Nanobody Design Against a Rhizobium Transcriptional Regulator

The target is a transcriptional regulator from Rhizobium, or possibly one domain of it.

Target sequence: MNDVGSSRNSLTQKSELEVLAVAAIREHRRLIAADEAVYKEWTRASADPSFSAAVLKSLQDEYVARQKKSEVQQEELSEIIDALGYIPEVPLDKHE

Starting nanobody: DVQLVESGGGLVHPGGSLRLSCAASGRTLGTFNVGWFRQAPGKDREFVAAIRAFSDITYYADSVQGRFTISRDNDKNSVYLQMNSLKPEDTAVYYCAAGRDPPRLPSAGGYPYWGRGTQVTVSS

Folding the sequences together gives this model.
């Protein structure tokens, strides 16, 4: 049980956590953008009586499914960040 | 599982400034959407400002646009509300709230975690 081995394992674990955190932050941003698009469509359709009940149900089902996925992903991301101890810098996409 | 504590409230003259802080413990606040809400005596709680997790995207109520600025400092696990050009109408208890539900930033229903509030009084 050498201190060098312990230090190297710790640095390797942090490096691996940072890679996971960066990827998870990018995925989080993609998921939120998709969720907003579906939420917007569902809200618009709910206020317009010309949309059929089948269309409304389909949009609602999609929104619920996306929300569940995003919630799980955000919880996983939060656990990675808690273990890492900081939020790494991840630049926003310039095309936004 | 995240605890929020607001601070920085107080008494200030009209035209003055205050900076509110929302400090978090238990979880990393930068992973949450964070909102500020306020409630004056006899009135419903109203949205003030919000900031999205993992980005600099911010939202403001029309009544505070241009006077208030929300920001975050991940190193201190905190979110701030800089309030400038304060008016008597800004008098209220200010609450910090945190949540993860996408795109409910202005709605109180999207925030399961709330602080206990800090009093802001704008008076001559």
């Amino acid at each position: 049980m050498n201190d060098v081995g312990s230090s190297r394992n710790s640095l390797t674990q942090k490096s691996e956590l940072e890679v996971l955190a960066v990827a998870a932050i990018r995925e989080h941003r993609r998921l939120i953008a998709a969720d907003e698009a579906v939420y917007k469509e569902w809200t618009r359709a709910s206020a317009d009586p010309s949309f059929s009940a089948a269309v409304l149900k389909s949009l609602q089902d999609e929104y619920v499914a996306r929300q569940k996925k995003s919630e799980v992903q955000q919880e996983e991301l939060s656990e990675i960040i808690d273990a890492l101890g900081y939020i790494p810098e991840v630049p926003l996409d310039k095309h936004e | 599982d995240v605890q929020l504590v607001e601070s920085g409230g107080g008494l200030v003259h009209p035209g003055g400034s205050l900076r509110l802080s929302c400090a978090a413990s238990g979880r990393t606040l930068g992973t949450f959407n964070v909102g500020w809400f306020r409630q004056a005596p006899g009135k419903d709680r109203e949205f003030v400002a919000a900031i999205r997790a993992f980005s600099d995207i911010t939202y403001y109520a029309d009544s505070v646009q241009g006077r208030f600025t929300i920001s975050r400092d991940n190193d201190k696990n905190s979110v701030y509300l800089q309030m400038n050009s304060l008016k008597p109408e800004d008098t209220a208890v200010y609450y910090c709230a945190a949540g993860r539900d996408p795109p409910r930033l202005p709605s109180a229903g999207g925030y399961p975690y709330w602080g206990r509030g800090t009093q802001v009084t704008v008076s001559s």

The site is mostly helical, spanning target residues I25 to Y39 and Y63 to D82, with I87 and L92 in loops. Numbering is sequential along each chain, not by an antibody scheme. All structures here are computed, and every effect on binding is a prediction rather than a measurement. Mutations are always in the nanobody, and each design is compared with the parent sequence, the best so far.

1. Problem: What does R104->W do in CDR3? Solution: Predicted affinity increases. R104 only grazes target Y63, whereas tryptophan lies against target I32, D35, E36 and Y39, and binder L105 gains contact with Y39. The broad ring probably covers this surface better than a flexible, charged chain. This becomes the parent sequence.

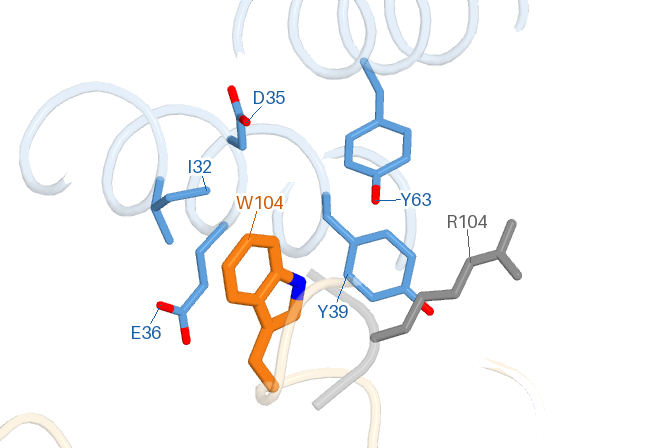
R104->W by target I32, D35, E36, Y39 and Y63, with the old binder overlaid on the new pose (old side chain gray, new orange, target blue). Each close-up shows one of several predicted models, with close polar atoms joined by dashes; the text goes by what most predictions agree on, which may be fewer bonds.

2. Problem: How does A53->I/F54->H/Y59->F/P102->V fare? Solution: Predicted binding is greatly reduced. No reliable pose emerges, so only the old contacts offer clues. Binder F54 sits among target I25, H28, L77, I81 and I87, a largely hydrophobic patch that may suit polar histidine poorly. Y59->F also removes the hydroxyl available to bond with target E36.

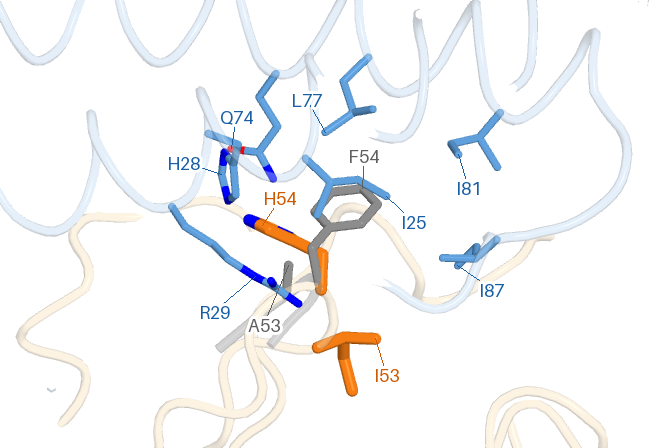
F54->H and A53->I overlaid on the earlier pose, near target I25, H28, L77 and I87.

3. Problem: What follows from A53->P in CDR2 with R100->F in CDR3? Solution: The pair is predicted to boost binding greatly. Phenylalanine gives up arginine's hydrogen bond to target S78 but rests along E71, Q74, E75 and S78, while binder R27 picks up a bond to S78. Position 53 stays peripheral. The wider packing may explain the gain, though neither mutation is tested alone. Both enter the parent sequence.

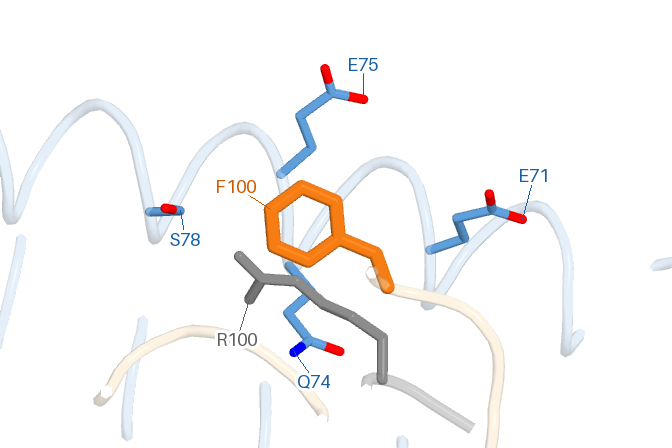
R100->F beside target E71, Q74, E75 and S78.

4. Problem: Where does T28->S/F54->L/G99->A/W104->F land? Solution: It scores far below the parent sequence in predicted binding. Binder S28 loses threonine's contacts with target I81 and I87, L54 loses L77 and the backbone bond to R29 while gaining I87, and F104 retains only Y39. Shrinking three interface side chains together plausibly leaves gaps.

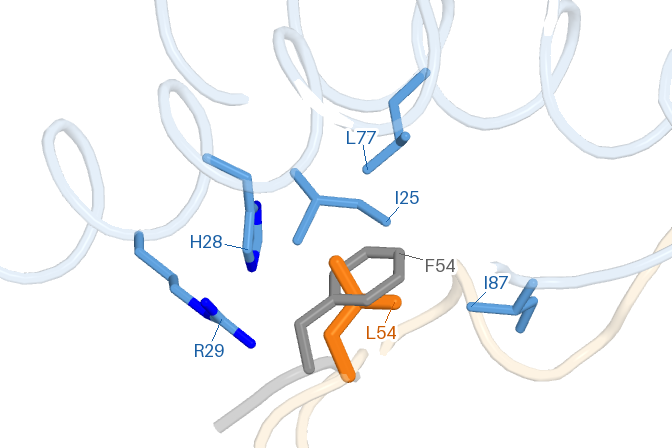
F54->L among target I25, H28, R29, L77 and I87.

5. Problem: What is the effect of R27->L/L105->T? Solution: Predicted affinity decreases. In CDR1, leucine cannot reproduce arginine's salt bridge to target D82 or hydrogen bond to S78, and neighboring T28 loses contacts too. Binder T105 still meets target Y39 and Y63, making position 27 the likelier cause.

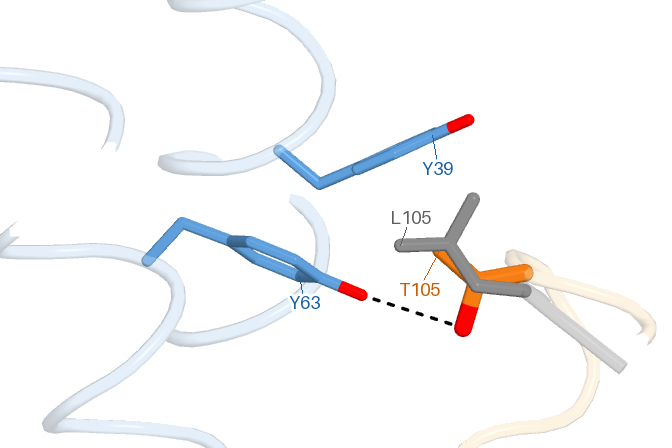
L105->T beside target Y39 and Y63.

6. Problem: How does R52->L/P53->A/D101->A/P106->R compare? Solution: Predicted binding is improved. Binder L52 keeps contact with target I32, although arginine's hydrogen bonds to H28 and Q74 go. D101->A removes a negative charge near target E71, possibly relieving repulsion. Position 53 returns to alanine, and R106 makes no lasting contact. The credit cannot be divided, and all four pass into the parent sequence.

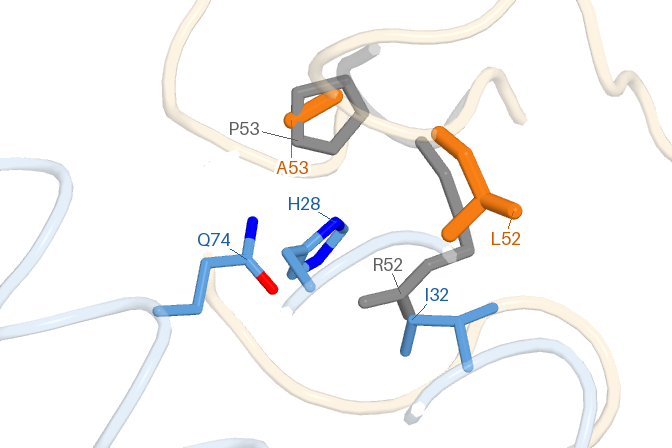
R52->L and P53->A near target H28, I32 and Q74.

7. Problem: What happens with T31->I in CDR1 and F54->L in CDR2? Solution: The pair is computed to be strongly unfavorable. Isoleucine reaches target L77 but lacks threonine's hydroxyl for bonding to S78. L54 again loses target L77 and R29, and binder T28 loses its bonds to D82. Either mutation could be responsible.

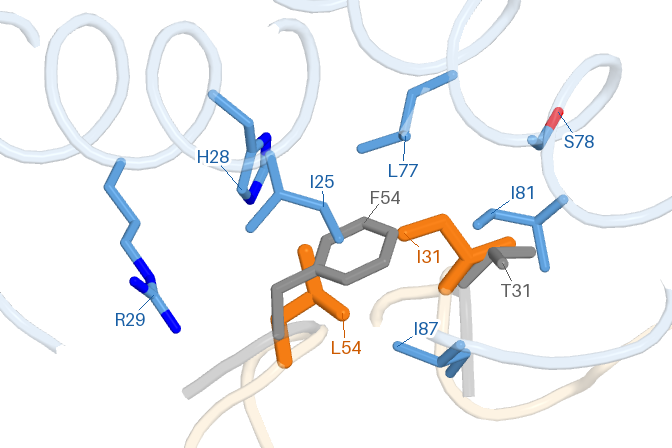
F54->L and T31->I near target I25, H28, L77, S78 and I81.

8. Problem: What comes of F32->Y/F100->R/P102->G/W104->R? Solution: Predicted affinity decreases sharply. The pose shifts, with binder R104 meeting target Q67 instead of tryptophan's broad patch. Binder R100 forms a salt bridge to target D82 but abandons E71 and E75. The new charge pair apparently cannot offset the lost packing.

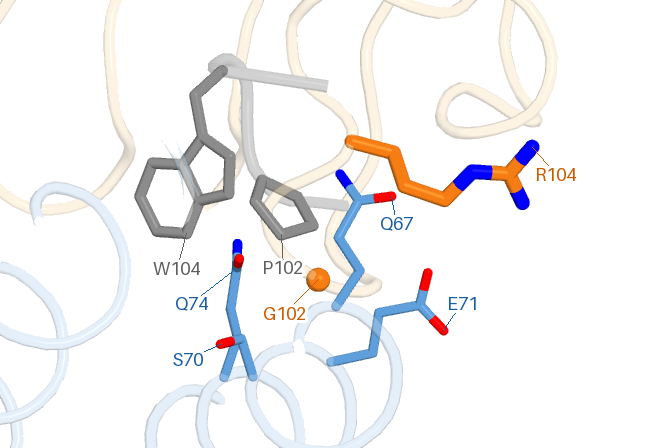
W104->R and P102->G near target Q67, S70, E71 and Q74, with the old binder overlaid on the new pose.

9. Problem: What does W104->R do alone? Solution: It is predicted to diminish binding. Arginine forms a salt bridge with target E36 and keeps Y39, but loses I32, D35 and Y63, including a hydrogen bond to Y63. Despite the nearby acids, this patch seems to prefer ring coverage to charge pairing.

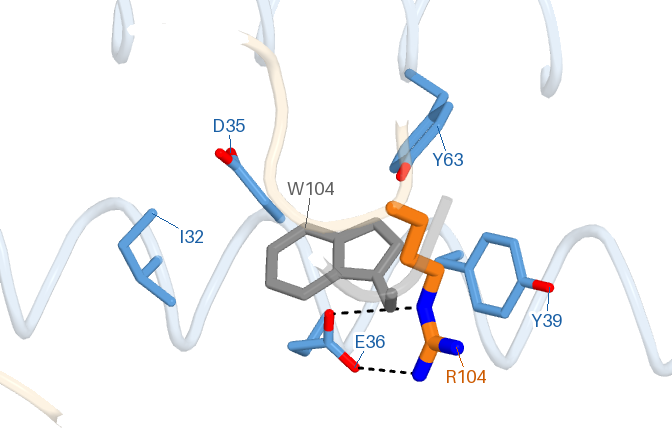
W104->R beside target I32, D35, E36, Y39 and Y63.

10. Problem: How does T31->Q fare in CDR1? Solution: Predicted binding is reduced. Glutamine keeps threonine's contacts and adds a hydrogen bond to target D82. However, binder T28 loses its backbone bond to D82 and its contact with I81, and R27 fits less closely against D82. The longer side chain may displace its neighbors.

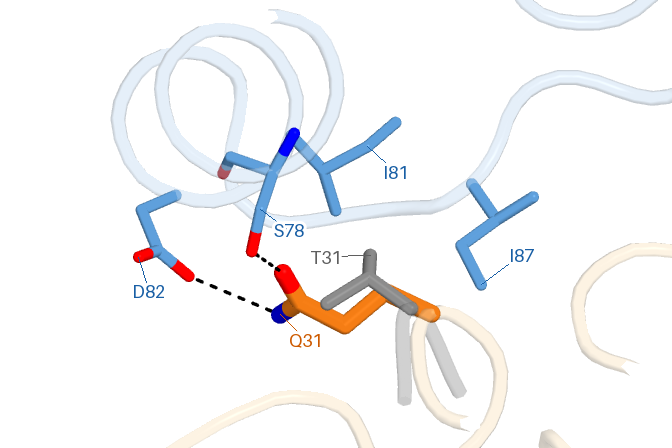
T31->Q near target S78, I81, D82 and I87.

11. Problem: What does the charge reversal R27->E bring? Solution: It is computed to be unfavorable. Arginine's salt bridge to target D82 gives way to two neighboring negative charges, and the bond to S78 disappears. Binder T28 also loses its bonds to D82, consistent with repulsion loosening CDR1.

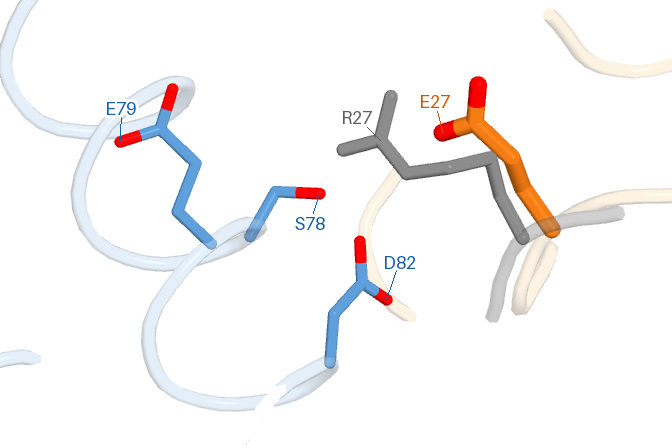
R27->E near target S78, E79 and D82.

12. Problem: Where does N33->Q/W104->K stand? Solution: Its predicted binding falls far below that of the parent sequence. Lysine holds none of tryptophan's contacts, and binder Q33 loses asparagine's hydrogen bond to target Q74. Binder L52 and Y59 also release target I32 and E36. Losing the ring probably matters, though N33->Q may contribute.

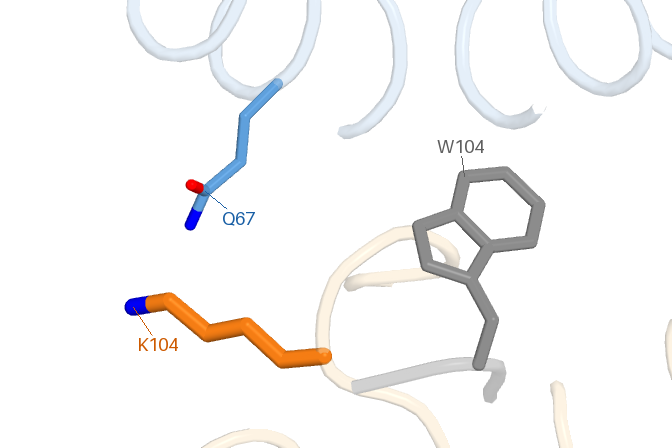
W104->K and target Q67, with the old binder overlaid on the new pose.

13. Problem: What about T31->S? Solution: Predicted binding is essentially unchanged. Serine preserves the backbone bond to target Q74, the hydrogen bond to S78 and the fit against S78 and I81. A small hydroxyl side chain seems sufficient, with the methyl group dispensable. The parent sequence keeps threonine.

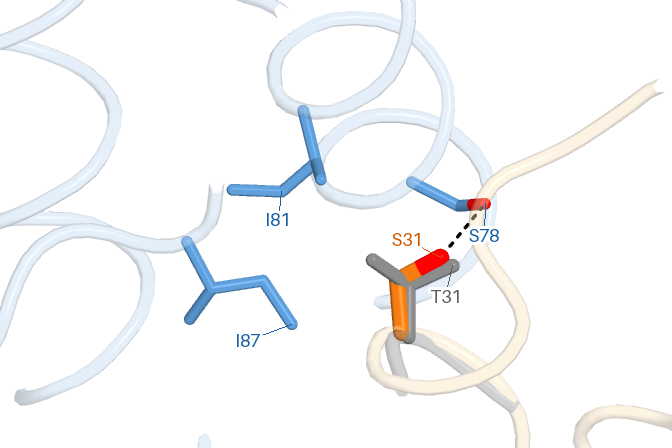
T31->S beside target S78, I81 and I87.

14. Problem: What results from R27->H/F32->N/F54->M/F100->Y? Solution: Predicted affinity decreases greatly. Binder H27 keeps hydrogen bonds but no salt bridge to target D82, M54 keeps phenylalanine's packing partners but loses the backbone bond to R29, and Y100 loses S78. Binder position 32 hardly meets the target either way. These modest losses may add up, but do not clearly explain so large a drop.

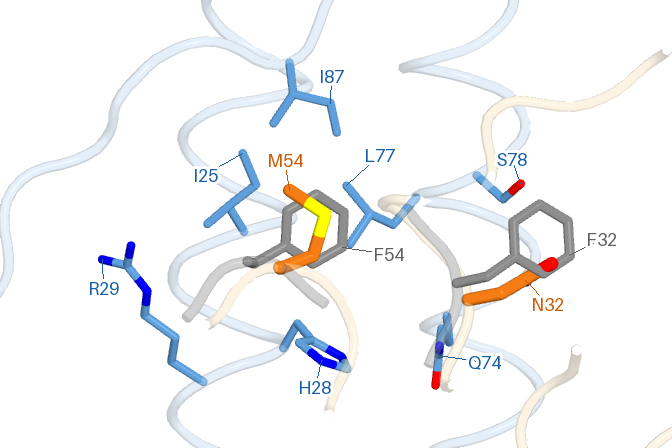
F54->M and F32->N near target I25, H28, Q74, L77 and S78.

15. Problem: How does F32->Y/L52->R/F100->Y/W104->R perform? Solution: It is predicted to diminish binding severely. Binder R52 gains a salt bridge to target E36 and Y100 a hydrogen bond to E75, but they lose I32 and S78 respectively, while R104 merely brushes Y63. Again, new polar contacts seem a poor exchange for packing.

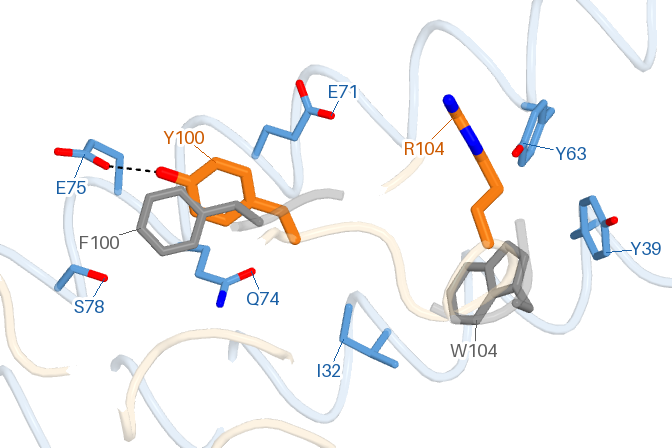
F100->Y and W104->R near target Y39, Y63, E71, Q74 and E75.

16. Problem: What does F54->W do in CDR2? Solution: Predicted binding is greatly reduced. Tryptophan keeps phenylalanine's packing partners and adds target I81, but the backbone bond to R29 disappears and binder L52 leaves I32. The larger ring may push CDR2 out of position, so touching more residues need not mean fitting better.

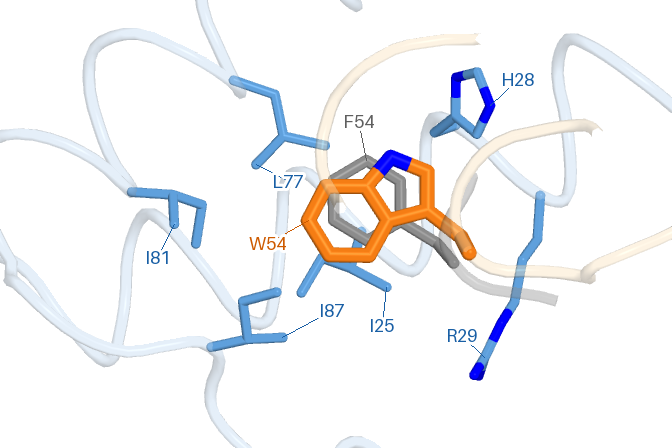
F54->W among target I25, H28, R29, L77, I81 and I87.

Design 6 is the best overall, with a confidently modeled interface and predicted binding far above the start. It carries R52->L/R100->F/D101->A/R104->W/P106->R.

Final nanobody: DVQLVESGGGLVHPGGSLRLSCAASGRTLGTFNVGWFRQAPGKDREFVAAILAFSDITYYADSVQGRFTISRDNDKNSVYLQMNSLKPEDTAVYYCAAGFAPPWLRSAGGYPYWGRGTQVTVSS

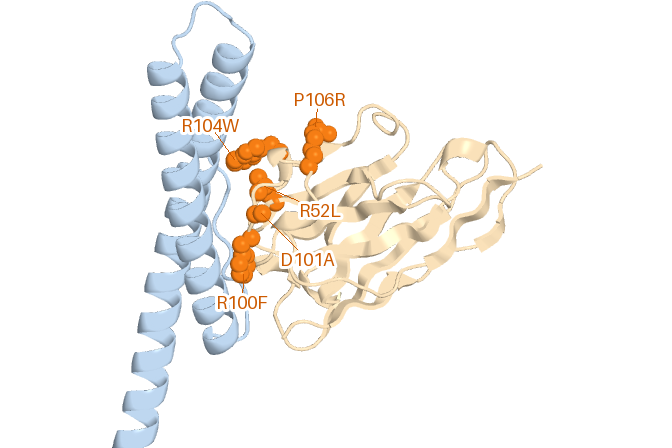
The final complex, with the target pale blue, the binder pale orange and side chains that differ from the start as orange spheres.

What does this target want? The predictions favor three aromatic anchors in the binder: W104 across target I32, D35, E36, Y39 and Y63; F54 among I25, H28, L77 and I87; and, less directly tested, F100 along E71 to S78. In CDR1 they favor a positive R27 facing target D82, an undisturbed T28, and a small hydroxyl at 31 for target S78. Binder N33 and Y59 supply further hydrogen bonds, while L52 and A101 are supported only as part of a group.

The predictions argue against an acid at binder position 27, a longer side chain at 31, an oversized ring at 54, and trading aromatic packing for salt bridges simply because the site is acidic.